The target is a DUF5655 domain-containing protein from Bacillota.

Target sequence: MSERDNKLNIIEQFKILIKSIDKYDRHYYYLDLKNKKKPALIVMQLSHTGNGYINGSYVNTSAYKTTKAGDINIKNLTDAEIIQLIDEAIHNLT

Starting nanobody, numbered sequentially: EVQVVESGGGLVQPGGSLRLSCAASGFSNRTGFLGLGWYRQAPGNQHERVAIIIYGGITNYPDSVKGRFTISRDNAKNTGYLQMNSLKSEDTAVYYCAAFKRGSPVKVYWGQGTQVTVSS

Backbone model:
């Protein structure tokens, strides 16, 4: 399986998330919030190389290197780290 | 303390079946148990992820086991299973269960492994 396919296997088990794909074949995952007009963007720009980001606005980022925008690159994260960050984001928003 | 115990390994002929069990104990009885994964390691190789199940989701399997292996969990007991059908010699490995405990960070608790040997 490709680096991206391994990450998709984990992220898509969170059935509450809604997937979108842009014209560059980058995958995005949103949480639909019933009392808000805009869904929360949780995972963004997941490309075929396995680069992608978890939105740092919804998680504790203190243990992770972050981009200038405050997001966490997931390319080199373990299965457990990806699971933790997505579970944390969903828990904080629901 | 959290403990993870695998069972169900053994010697089986090609084409046979085995069912592995993973019992995770020592979790709080609420939301502390996120799920589990099965990993395997043959001699001289790195760990290969076989399957992960979280929230009772449907996992995608590696092509090497797709259609032959099925992961499941019993949410009431913090227990997981790996049903292995149509076993091949290349499935020979030590199989490890990893239990994921909610936390910051998520903690991973490994069992000691159970040997699966597929041989004529």

None of these binders has been made or assayed, so every structure and outcome is a computed prediction.

Round 1 applies R102N+V106N to the starting binder, the initial reference, and is predicted to be severely damaging. In the binder's CDR3, R102 forms a salt bridge with target D87, and V106 rests against target Q84. Asparagine offers neither the charge nor the nonpolar surface. The variant cannot be placed reliably on the target, and either loss could be responsible.

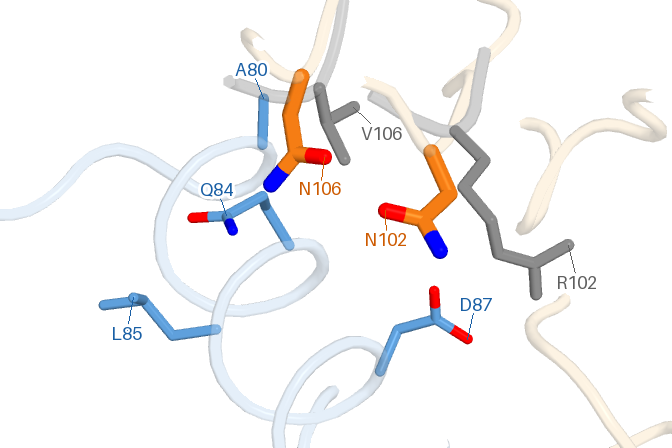
R102N+V106N is overlaid on the reference near target Q84 and D87, with old side chains gray, new ones orange and target residues blue. Each close-up shows one of several predicted models, with close polar atoms joined by dashes; the text goes by what most predictions agree on, which may be fewer bonds.

Round 2, I52N, is expected to reduce affinity sharply. I52 in CDR2 lies against target D79 and hydrogen-bonds through its backbone to target Q13. Asparagine has the same backbone, yet no dependable complex emerges, which suggests that the nonpolar side chain matters.

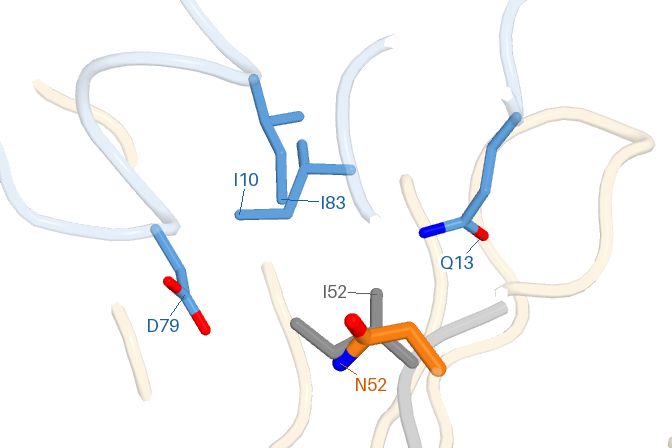
I52N is shown with target I10, Q13, D79 and I83.

I53L+V108I, in round 3, is expected to hurt. Binder position 53 still only grazes target Q13, while I108 reaches target A80 better than valine does. However, binder F100 loses A80, binder I52 shifts its packing from target D79 to Q13, and a backbone hydrogen bond to Q13 passes from binder I54 to I58. The added contact may come at the expense of the surrounding fit.

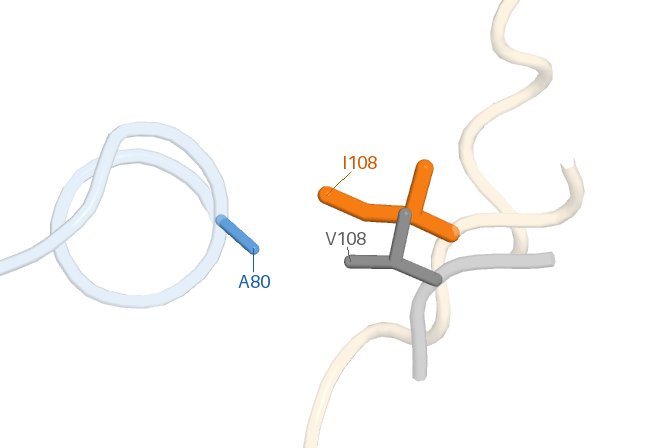
V108I appears beside target A80.

Round 4 combines L34K+I54V and is predicted to be highly damaging. L34 in CDR1 touches target D87, and I54 in CDR2 meets the hydrophobic target pair F14 and I83. Lysine might seem suited to an aspartate, but no convincing binding mode remains. The cost of its charge cannot be separated from that of shortening residue 54.

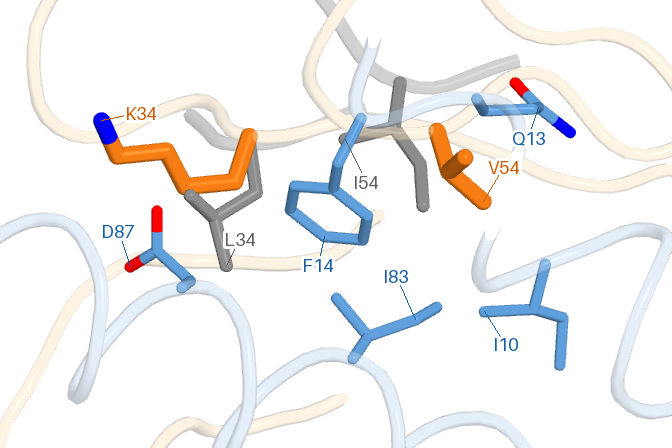
L34K+I54V is overlaid on the reference near target F14, I83 and D87.

In round 5, I54Y is expected to hurt badly. Isoleucine's contacts with target F14 and I83 give way to an uncertain placement of the whole binder. The site may lack room for a rigid ring, or a partner for its hydroxyl.

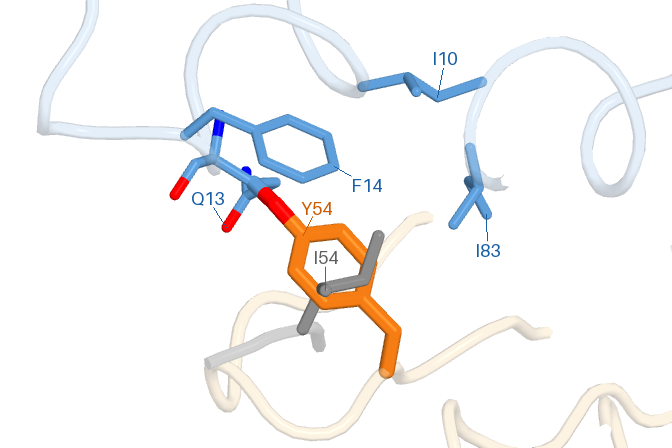
I54Y is shown among target I10, Q13, F14 and I83.

Round 6 tries I54W, with a large expected reduction in affinity. Tryptophan is amply hydrophobic for target F14 and I83, yet it too leaves the complex poorly defined. Shape and size probably count here as well as hydrophobicity.

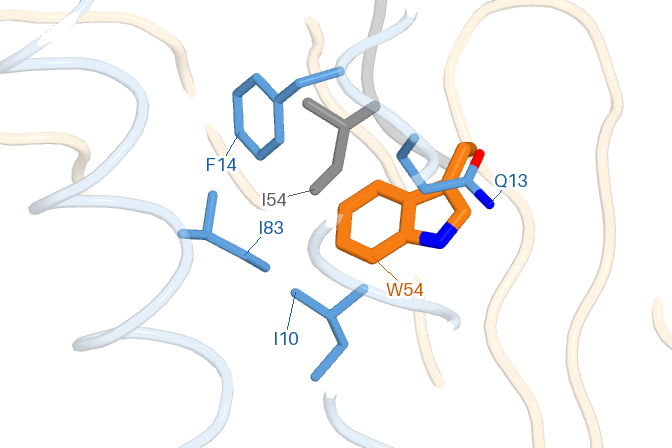
I54W is drawn with target I10, Q13, F14 and I83.

G57E, the replacement in round 7, is predicted to be tolerated. The CDR2 glycine only skims target Q13 and K15, whereas glutamate lies against K15. The opposite charges form no modelled salt bridge, which may explain the lack of gain, and glycine is retained.

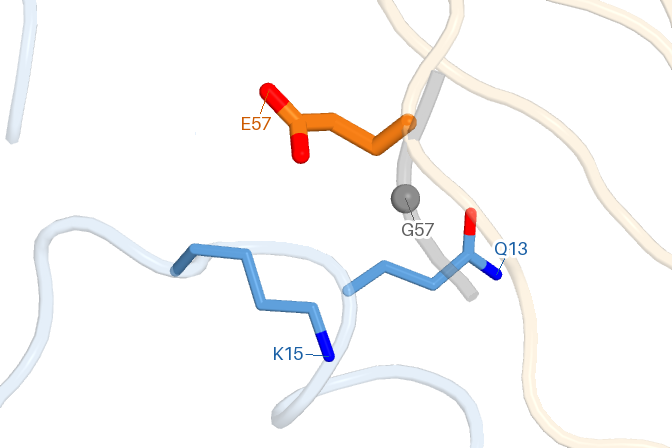
G57E appears with target Q13 and K15.

Round 8, L34I+T59A, is expected to leave affinity about the same. Binder residue 34 moves from target D87 to I83, alanine gives up threonine's hydrogen bond to target Q13, and binder I52 loses target D79. Either these contacts matter little or the changes offset one another. The starting design remains the reference.

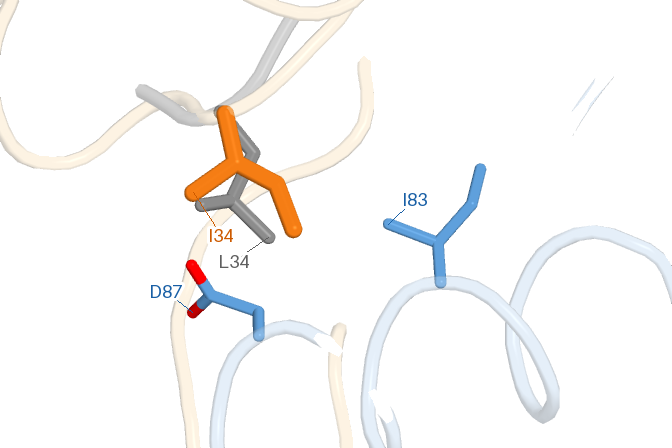
L34I is shown with target I83 and D87.

In round 9, I58S is expected to enhance affinity greatly. The CDR2 isoleucine merely brushes target Q13 and K15. Serine hydrogen-bonds to Q13 through its own backbone and also engages the backbone of Q13, so a smaller residue may let the loop settle against the target.

Nearby, binder I54 loses its backbone bond to Q13, and I52 trades target D79 for I83, which binder F100 releases. Binder L34 gains target Q84, and framework R49 bonds to target N9. This variant becomes the reference.

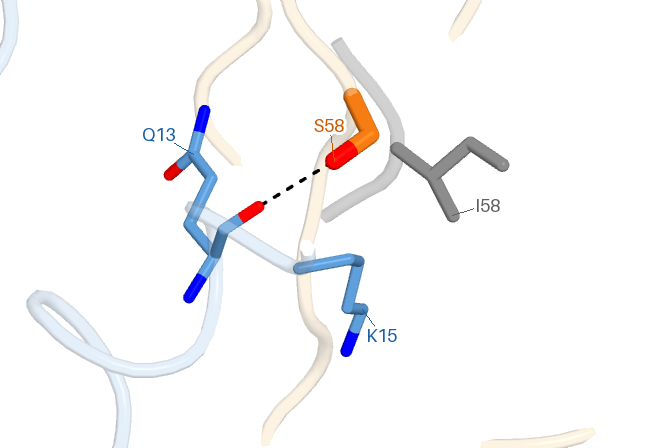
I58S is shown near target Q13 and K15, with the old binder overlaid on the new pose.

Round 10 applies I54W to the new reference and is predicted to be severely damaging. Binder I54 still sits against target F14 and I83, and tryptophan again yields no credible complex. The rearranged interface seems no more able to accommodate its bulk.

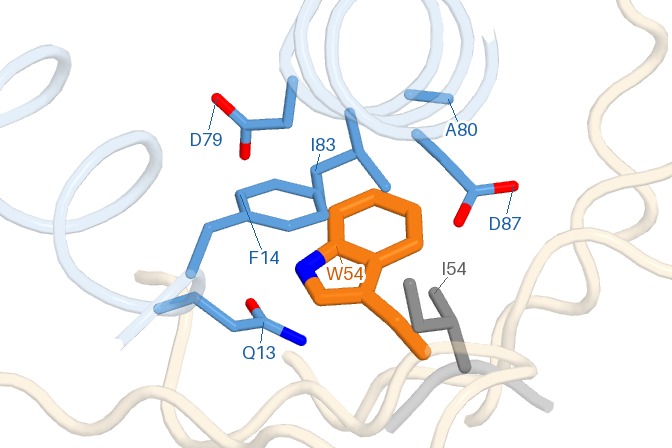
I54W is overlaid on the reference near target Q13, F14 and I83.

G56N, in round 11, is predicted to be advantageous and is carried forward. Neither residue holds a lasting target contact in this comparison, so direct interactions do not explain the gain. Binder R49, I52 and I54 gain packing with target N6, D79 and Q13 respectively, while framework hydrogen bonds to target N6 and N9 are lost. An effect on the shape of CDR2 is possible.

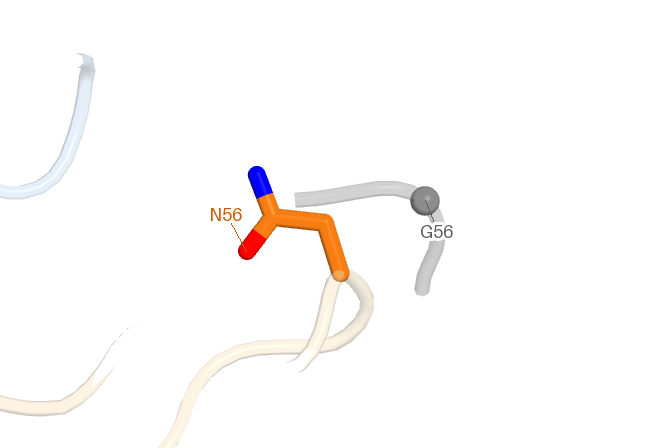
G56N is shown with no target residue near enough to draw.

Round 12 introduces V106Y, which is expected to reduce affinity. Both side chains lie against A80, E81 and Q84 on a target helix, so the ring adds bulk with the same partners. Binder L34 and Y55 gain target D87 and F14, while framework P62 loses target M1, hinting that the larger residue tilts the binder.

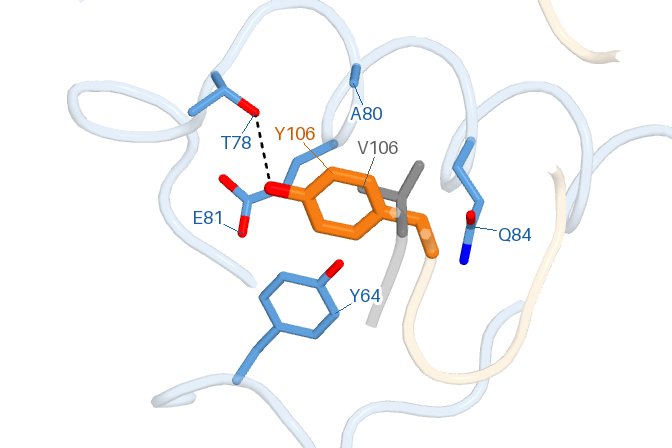
V106Y appears with target Y64, T78, A80, E81 and Q84.

For round 13, L36M is predicted to be tolerated, without benefit. Neither side chain at this CDR1 position engages the target consistently, and both are nonpolar and similar in size. The reference keeps leucine.

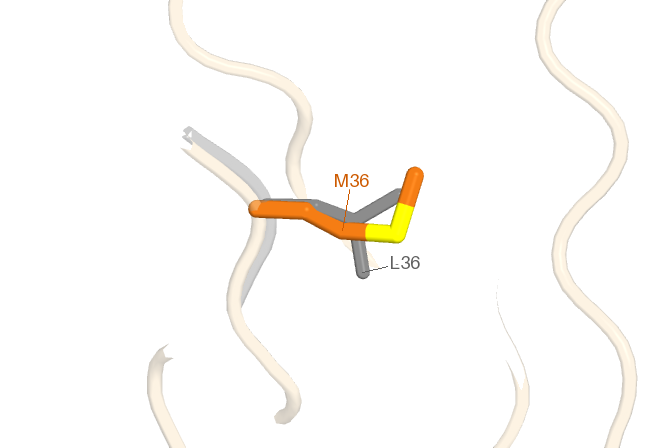
L36M is drawn without any nearby target residue.

Round 14, F100P+V106A, is expected to hurt greatly. Binder F100 covers target A80 and I83, next to the stretch of helix under V106. Both replacements remove nonpolar surface, and proline may also distort CDR3. The variant has no reliable placement, and neither change can be singled out.

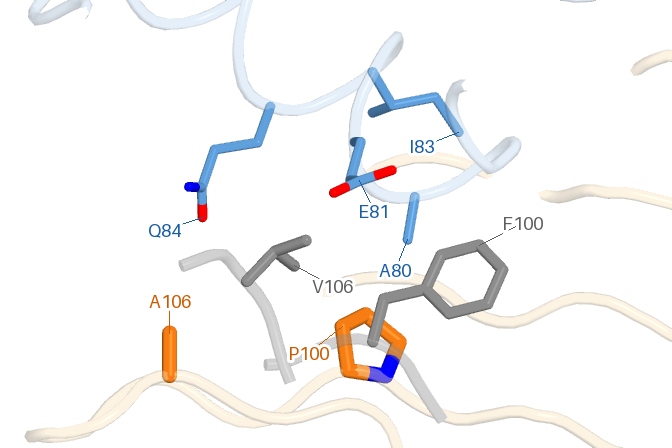
F100P+V106A is overlaid on the reference near target A80, E81, I83 and Q84.

F100L+V106L follows in round 15 and is predicted to be strongly damaging. L106 keeps valine's partners, but L100 reaches only target A80. Binder I52 also leaves target I83 and D79 for I10. Poorer coverage of I83 is a plausible cause, despite new contacts with target F14 and D87, although extra bulk at 106 may contribute.

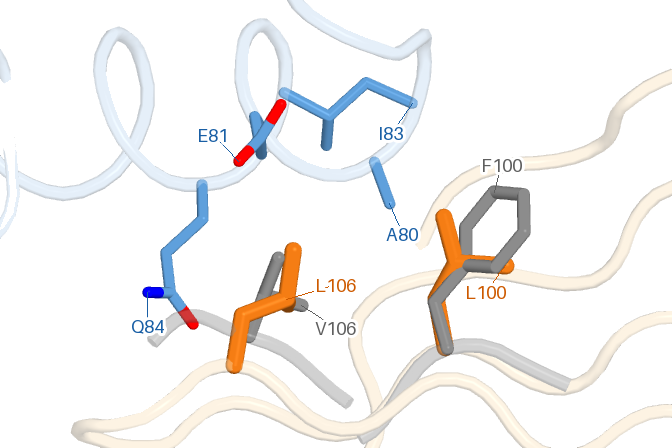
F100L+V106L is shown with target A80, E81, I83 and Q84.

In round 16, I54L+S58G is expected to hurt. Leucine preserves packing with target Q13, F14 and I83, but glycine loses serine's hydrogen bonds to Q13, and binder I52 loses its backbone bond there too. Glycine's flexibility may loosen CDR2, though leucine's different branching could also matter.

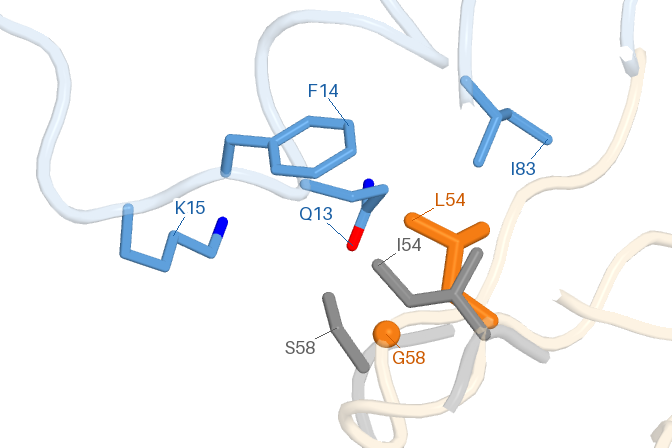
I54L+S58G appears with target Q13, F14, K15 and I83.

Round 17 pairs S58A+T59A and is predicted to be tolerated, leaving the reference unchanged. A58 keeps its packing and its own backbone bond to target Q13, while binder residue 59 remains marginal. The serine hydroxyl therefore seems dispensable, although new contacts from binder R49 and Y55 to target N6 and F14 may compensate.

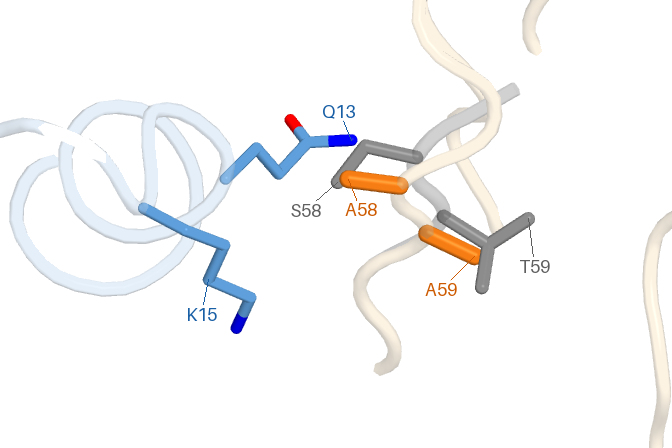
S58A+T59A is drawn beside target Q13 and K15.

Y55N+V108E, in round 18, is expected to help and gives the new reference. N55 keeps tyrosine's hydrogen bond to target D87 without the ring's packing, and binder L34 picks up contact with D87. Where V108 hardly reaches target A80, glutamate lies against A80 and T78 and hydrogen-bonds to T78. Binder I52 meanwhile moves from target D79 and I83 to I10. A longer, polar residue at 108 plausibly suits the threonine hydroxyl, but the gain belongs to the pair.

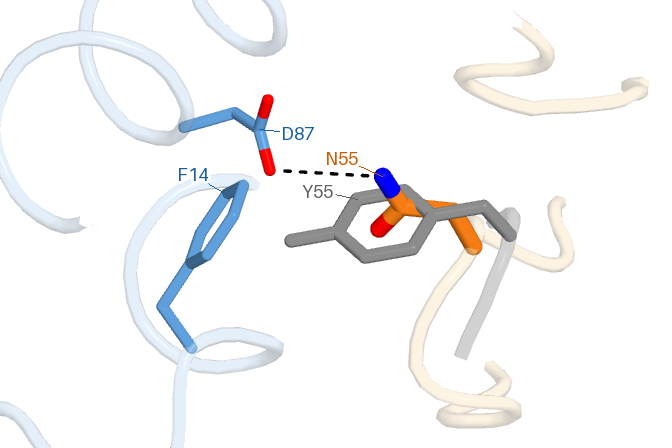
Y55N is shown with target F14 and D87.

Round 19 makes the replacement F100N, predicted to be highly damaging. Asparagine keeps target A80 but loses I83, as leucine does in round 15. This single change suggests that the large nonpolar ring is important for spanning both residues.

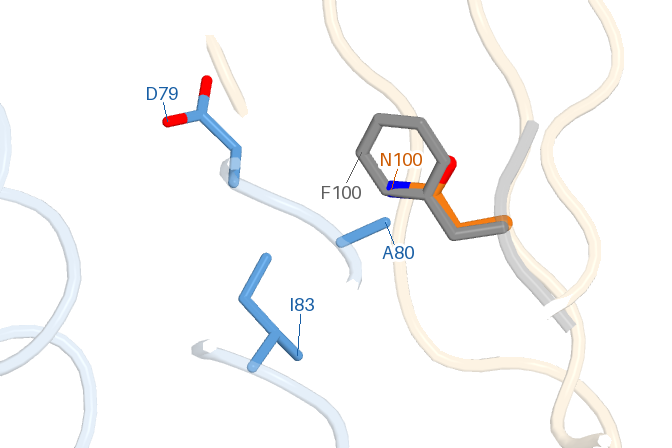
F100N appears with target D79, A80 and I83.

The best design overall comes from round 18. It carries Y55N+G56N+I58S+V108E, has a confidently modelled interface and is predicted to be far better than the starting binder.

Final sequence: EVQVVESGGGLVQPGGSLRLSCAASGFSNRTGFLGLGWYRQAPGNQHERVAIIINNGSTNYPDSVKGRFTISRDNAKNTGYLQMNSLKSEDTAVYYCAAFKRGSPVKEYWGQGTQVTVSS

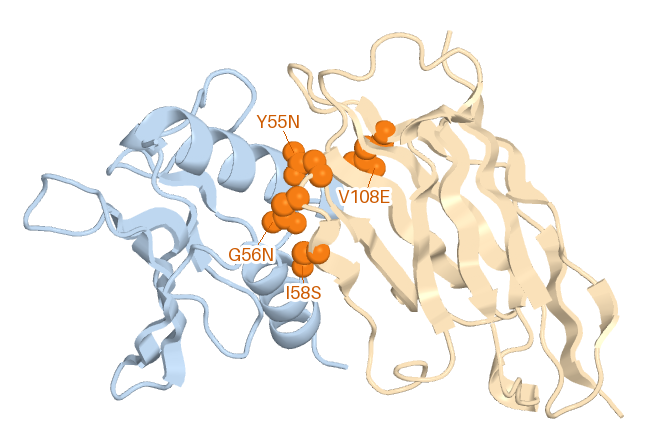
The final complex shows the target in pale blue and the binder in pale orange, with side chains that differ from the start as orange spheres.

The predictions favor a binder that covers target I10, F14, A80 and I83 with well-fitted nonpolar side chains: isoleucine at 52 and 54 and phenylalanine at 100, with a compact valine at 106 along the helix. They also favor serine or alanine at 58, whose backbone joins that of I52 in bonding to target Q13. Asparagine is preferred at 56, and in the final model it bonds to the Q13 backbone.

Polar contacts surround this core. Framework Y39 and R49 hold target D79, binder N55 and R102 engage target D87, and binder E108 reaches target T78, although none is tested alone. Binder positions 36, 57 and 59 accept the changes tried. The predictions argue against aromatic bulk at 54 or 106, against asparagine at 52 or 100, and against paired replacements that strip CDR3 of its charge or its nonpolar surface.